User: The site on this Staphylococcus DUF1659 domain-containing protein mixes greasy helical side chains with a polar loop and charged residues. How can a binder cover the grease while satisfying polar groups that lose their water?

The target is: MNTKQVALILTQNIITPEGKTSKSTRKINQLNPDATNDDLRRFATIIETLTGEHYDQVEVVKTSIISM

The starting minibinder, 79 residues long, is: MSKKEKFAELAEEVFKEGLSDKAISEFVEEVRKEFGISKSEGRKIVREVLKVLKFFVSFEPDFVYELLVNAHKKLKANQ

Predicted starting complex, target first:
Amino acid sequence: MNTKQVALILTQNIITPEGKTSKSTRKINQLNPDATNDDLRRFATIIETLTGEHYDQVEVVKTSIISM
Amino acid sequence: MSKKEKFAELAEEVFKEGLSDKAISEFVEEVRKEFGISKSEGRKIVREVLKVLKFFVSFEPDFVYELLVNAHKKLKANQ
């Protein structure tokens, strides 16, 4: 496995006073490249508890080295 | 060195020393000074931040400081 970097993109759906849906995203970099999806799910829950935020979507971004 | 870089280095030292009491105490002391809080409150904040940082291979200073601020806000909200 040539995974070099793992990042998460956390998305909140925010409801405006007019009832319109807006998205807020943040990217978290430098996560352990060996992290499993279960590890990353647990991490997101810890962040929710710490910040008081709720994440509607959690995306994993992996960067890998390709041999030339 | 900025205070955010100092906090990132303190956190790195904690993990390098295997969560040693000495490294944790140094981190707690700087957190105590930063927020003007008790040693006990500083330990609570550090404990919460370390739970998050264990998922990382490197610590960006801005993110470490954000975690400290969030943990401090949560602590004060619960008092």

Advisor: Every structure and outcome here reflects a computed prediction of the interface, not a laboratory measurement. At the start, the binder's third helix and the following loop lie against target F43, I46 and I47 and form backbone hydrogen bonds with target Q30 and N32. Its fourth helix reaches target R26, I28 and L50. Each set of binder swaps is made on, and compared with, the best so far, called the working design.

User: What does V52M/S58Y do?

Advisor: V52, in helix 3, rests against target F43 and I47, while loop residue S58 hydrogen-bonds to target Q30. The predicted effect is strongly negative. No reliable binding arrangement emerges, perhaps because one or both larger side chains crowd the interface.

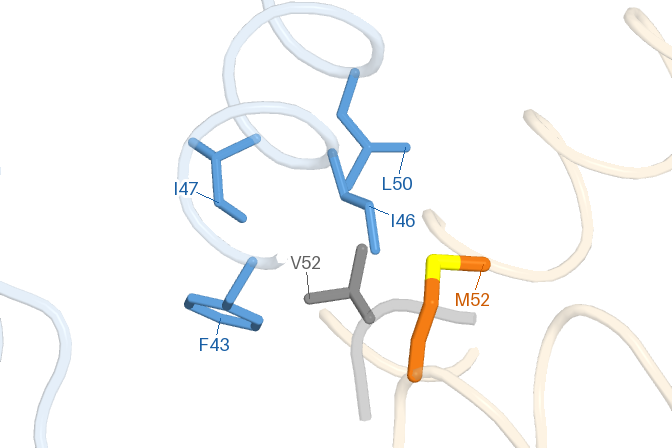
V52M near target F43, I46, I47 and L50, with the old side chain gray, the new one orange and target residues blue. The close-ups each come from a single predicted structure, whose polar contacts are dashed; a bond that most other predictions lack is treated as absent in the text.

User: What about N70M/K74I, in helix 4?

Advisor: N70 grazes target L50 and T51, and K74 leans on L50. This design scores below the start. Its placement is uncertain, so contacts cannot explain why extra grease fails to help beside a leucine.

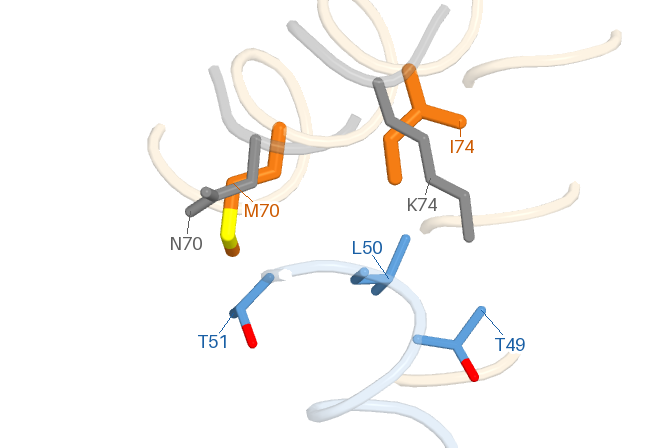
N70M/K74I beside target T49, L50 and T51.

User: And V52A/V57Q?

Advisor: V52 meets target F43 and I47. Loop residue V57 touches target Q30 and N32, pairing backbones with Q30. The design is predicted to bind better and becomes the working design. A52 only skims the hydrophobic patch, while Q57 keeps the pairing, contacts target P33 and adds a backbone-mediated hydrogen bond with N32. Binder K54 also bonds to N32, and N70 meets target T51, though K74 leaves L50. A smaller residue may let the binder settle, and glutamine may suit the polar loop, but neither swap is isolated.

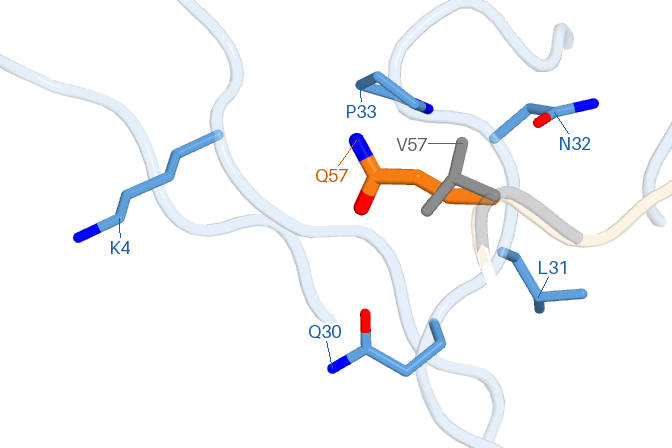
V57Q among target Q30, L31, N32 and P33.

User: How does Q57Y/E60L fare?

Advisor: Q57 engages target Q30, N32 and P33, while E60, in the same loop, brushes target N29 and Q30. It scores far below the working design. No dependable complex is modelled; tyrosine may be too bulky for the space glutamine occupies.

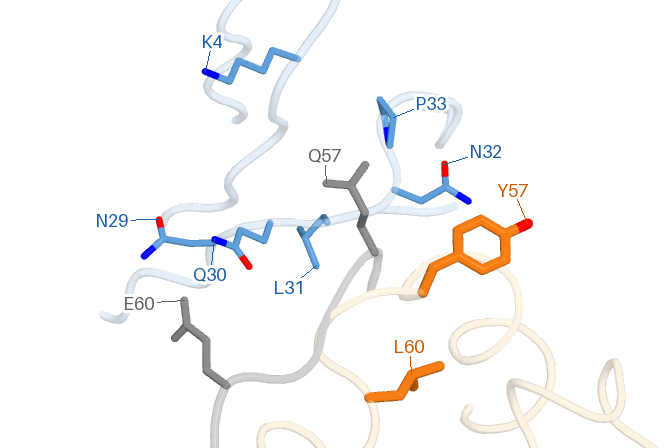
Q57Y/E60L along target residues N29 to P33.

User: What happens with E48L/F55E, in helix 3?

Advisor: E48 hardly reaches target L50. F55 lies against target D39, F43 and I46, and its backbone bonds to that of N32. The pair is predicted to be very harmful. The docking becomes uncertain, plausibly because a carboxylate is costly to bury where the ring sits.

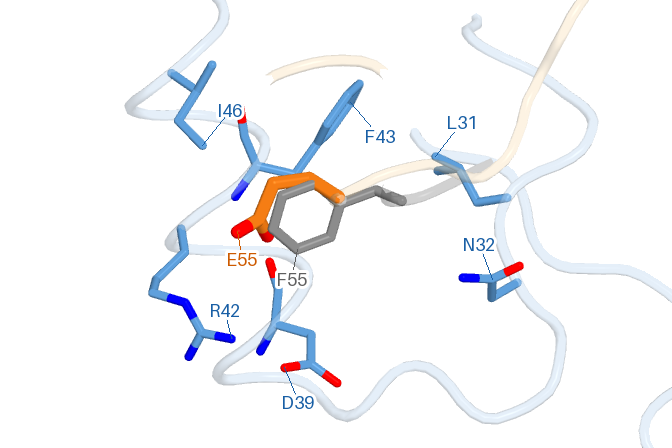
F55E overlaid on the working design's pose, near target N32, D39, F43 and I46.

User: And F55D/E60S?

Advisor: This replaces the same ring on target F43 and I46, along with E60's light touch on N29 and Q30. Binding is predicted to be much worse, with no settled arrangement. Aspartate offers little hydrophobic surface and may repel target D39.

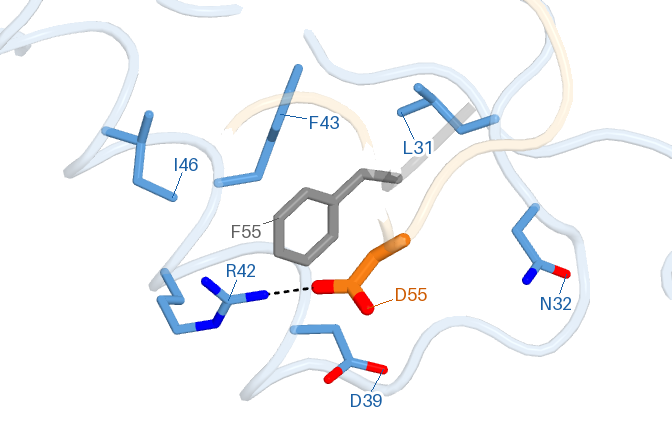
F55D facing target D39, R42, F43 and I46.

User: What of E60Q/F63D?

Advisor: E60 skims target N29 and Q30, and F63, in helix 4, contacts target I28. The predicted effect is neutral, so the working design stays. Q60 now rests on Q30, while D63 just reaches N29. The ring may be dispensable here, or the new contact may offset its loss.

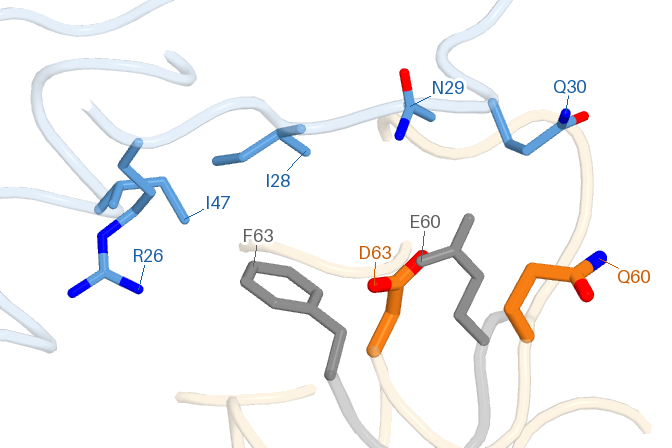
E60Q/F63D near target R26, I28, N29 and Q30.

User: How about K54R/F56I?

Advisor: K54, in helix 3, has a backbone-mediated bond with target N32, and loop residue F56 covers target I28, L31 and F43. The swaps are predicted to be harmless but are not kept. I56 retains L31 and F43, which may be enough hydrophobic cover. R54 keeps its bond but nears the like-charged target R42, and binder S58 trades its hydrogen bond to Q30 for simple contact.

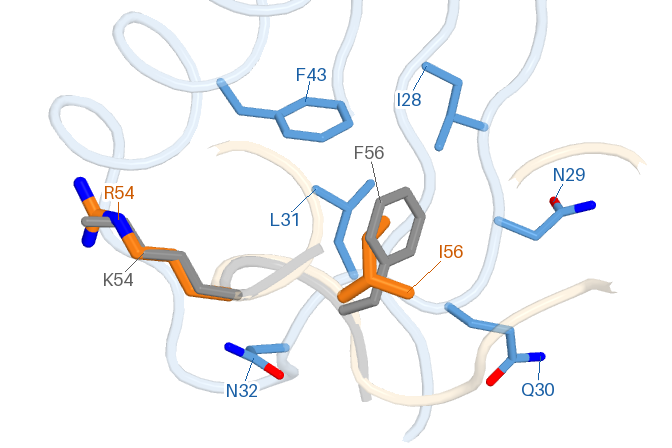
K54R/F56I with target I28, L31, N32 and F43.

User: What does K51V/L67G do?

Advisor: Binder K51, in helix 3, grazes target I46, and L67, in helix 4, grazes target I47 and L50. The design scores far below the working design and has no trustworthy placement. Such light contacts hardly explain that; glycine and valine both favor helices poorly, so the binder's fold may suffer.

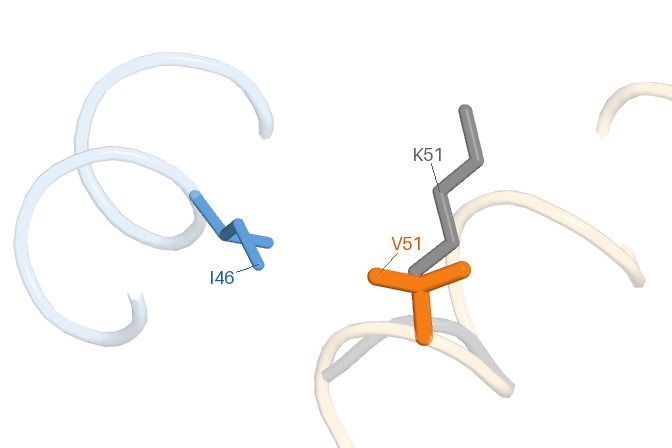
K51V beside target I46.

User: And F56D/N70I?

Advisor: F56 sits against target I28, L31 and F43, and N70 against target T51. The predicted effect is sharply negative. No clear complex results, and a charge among those hydrophobic side chains is a likely cause, though N70I may contribute.

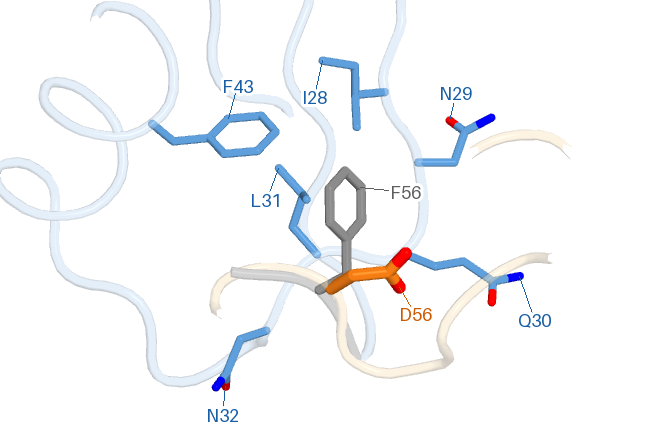
F56D among target I28, L31 and F43.

User: What about F56Y/Q57F?

Advisor: F56 covers that same cluster, while Q57 bonds with target Q30 and N32. This design is predicted to bind much worse. Y56 keeps the cluster contacts and F57 the backbone pairing with Q30, but positions 54 and 57 lose their bonds to N32, and F55 leaves target I46. Those losses seem to outweigh new contacts, including binder F63 with target I47 and binder K74 with target T49.

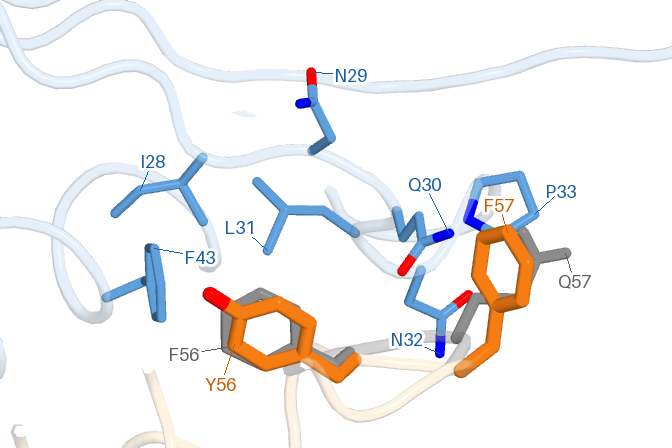
F56Y/Q57F against target residues I28 to P33 and F43.

User: How does F55I/A71M do?

Advisor: F55 spans target D39, F43 and I46, while A71, in helix 4, scarcely meets target L50. The swaps are predicted to be very harmful, leaving the binder's position unresolved. Branched isoleucine may be a poor substitute for a flat ring, or methionine may crowd its surroundings.

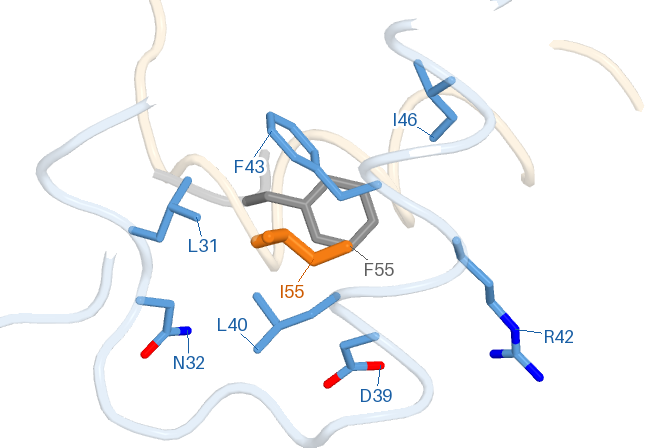
F55I near target D39, L40, F43 and I46.

User: And Q57Y/E66S?

Advisor: Q57 holds the target loop at Q30, N32 and P33, and E66, in helix 4, forms a salt bridge with target R26. The result scores far below the working design. No firm pose is found. Serine cannot preserve the salt bridge, but the tyrosine could equally be responsible.

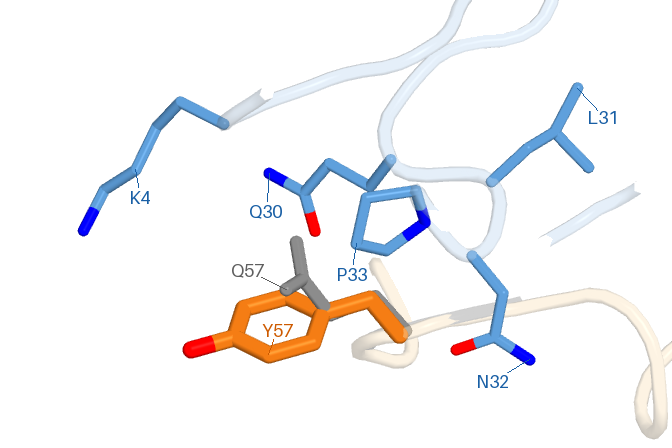
Q57Y beside target Q30, N32 and P33.

User: What happens with Q57W/E60L?

Advisor: Q57 bonds with target Q30 and N32, and E60 sits at the fringe by N29. Predicted binding is much worse, without a credible docking. Every aromatic tried at 57 accompanies a large drop, suggesting a poor fit, although each comes with another swap.

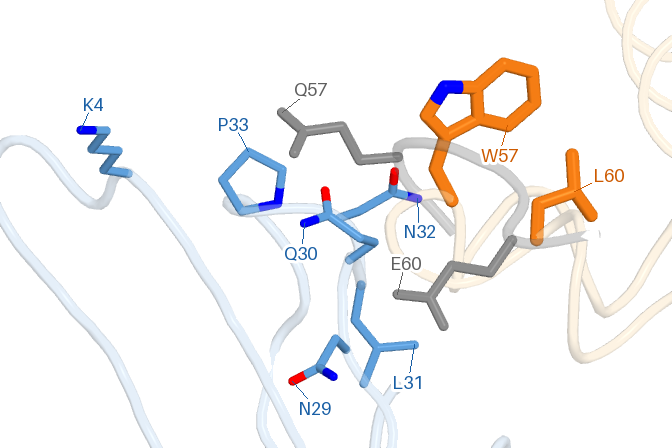
Q57W/E60L overlaid on the working design's pose, along target residues N29 to P33.

User: What about K54R/F56M?

Advisor: K54 bonds with target N32, and F56 contacts target I28, L31 and F43. The predicted effect is positive, and this becomes the working design. R54 keeps the bond, and M56 lies against Q30 and F43. Binder Q57 gains contact and further hydrogen bonding with Q30, and binder F63 reaches F43. Since K54R/F56I is neutral, methionine outperforms isoleucine alongside R54, perhaps because its flexible, unbranched chain lets its neighbors sit closer.

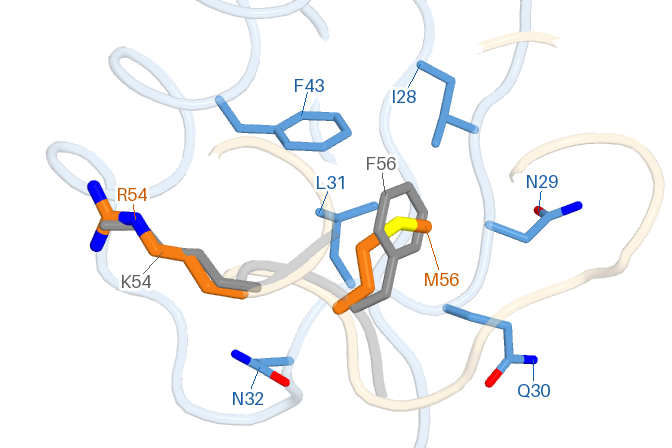
K54R/F56M with target I28, Q30, N32 and F43.

User: And M56S/Q57P?

Advisor: M56 touches target Q30 and F43, and Q57 pairs backbones with Q30. This is predicted to be severely harmful. The complex is no longer well defined. Proline lacks a backbone NH and may disrupt the pairing, while serine probably leaves F43 exposed.

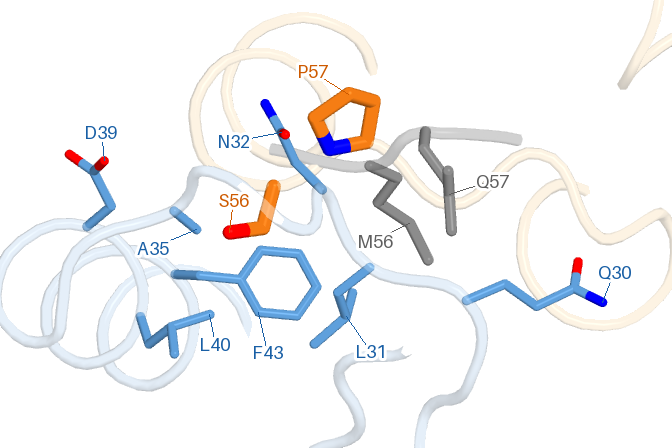
M56S/Q57P near target Q30, L31, N32 and F43.

User: How does F55D/S58L fare?

Advisor: F55 now contacts target R42 as well as D39, F43 and I46, and bonds with N32. S58 hydrogen-bonds to target Q30. The design scores far below the working design, with no convincing placement. Losing both the ring and the hydroxyl probably weakens the hold on the target's helix and loop together.

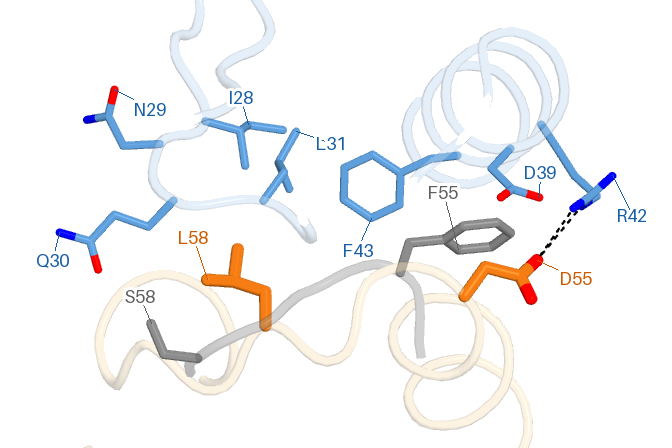
F55D/S58L with target Q30, D39, R42 and F43.

User: What of F55M/M56T?

Advisor: Both old residues meet target F43, with F55 also on I46 and M56 on Q30. The predicted effect is heavily negative. The binding mode is uncertain; methionine may lack the ring's breadth, and threonine may be too short and polar.

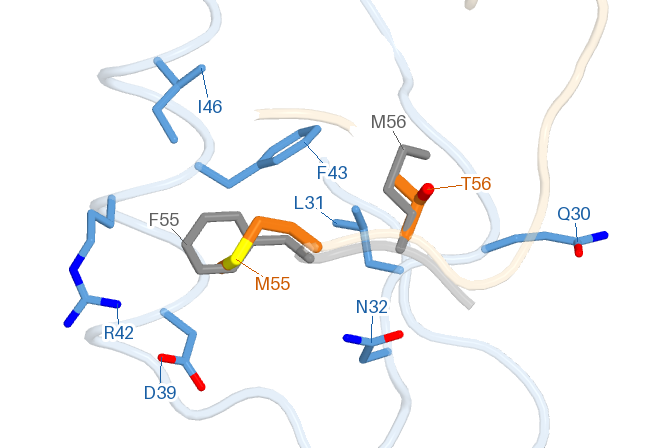
F55M/M56T facing target Q30, D39, F43 and I46.

User: And M56A/Q57V?

Advisor: M56 rests on target Q30 and F43, while Q57 engages Q30, N32 and P33. The design is predicted to bind far worse. A56 only brushes the target loop and misses F43. V57 keeps the backbone pairing and touches Q30 and N32, but lacks glutamine's other bonds. Binder R54 and F55 lose hydrogen bonding to N32, and F55 leaves target R42, suggesting that this segment seats as a unit.

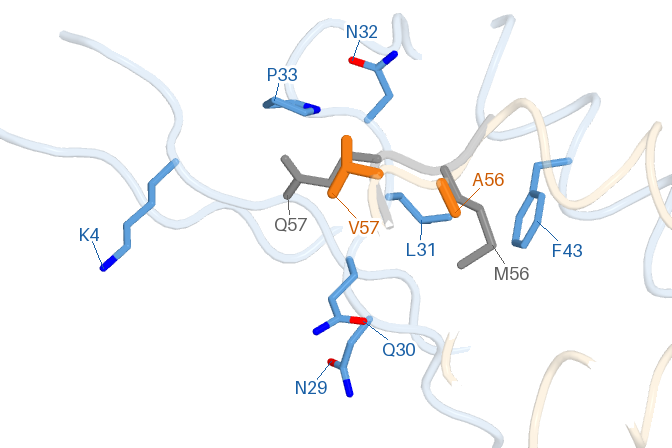
M56A/Q57V near target Q30, N32, P33 and F43.

User: Which design is best overall?

Advisor: The one carrying V52A/K54R/F56M/V57Q, which is predicted to bind far better than the start.

Its sequence is: MSKKEKFAELAEEVFKEGLSDKAISEFVEEVRKEFGISKSEGRKIVREVLKALRFMQSFEPDFVYELLVNAHKKLKANQ

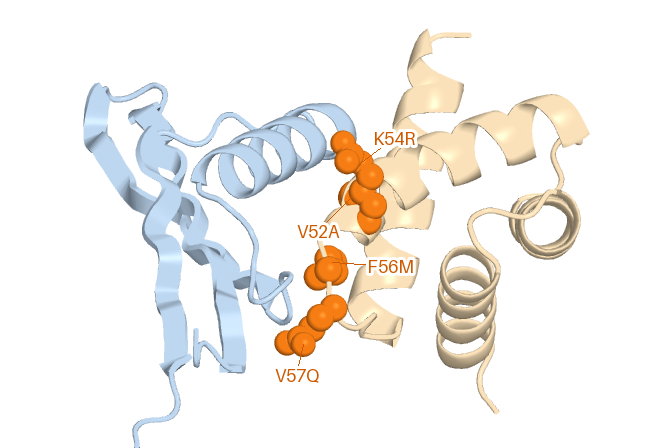
The final complex, with the target pale blue, the binder pale orange and side chains differing from the start as orange spheres.

User: So what does this target want from a binder?

Advisor: The predictions favor a segment, binder positions 54 to 58, that hydrogen-bonds to target Q30 and N32 while covering target F43 and I46. They favor phenylalanine at 55, a sizeable hydrophobic residue at 56, preferably methionine, and glutamine at 57. The best design also has alanine at 52, arginine at 54 and serine at 58, with E66 pairing with target R26 and N70 touching target T51. Because swaps come in pairs, these individual preferences are inferences.

Positions 60 and 63 tolerate a joint polar change, at least before M56 is present. The predictions disfavor replacing F55, small or acidic residues at 56, aromatics or proline at 57, and probably bulk at 58 or helix-weakening swaps in the supporting helices.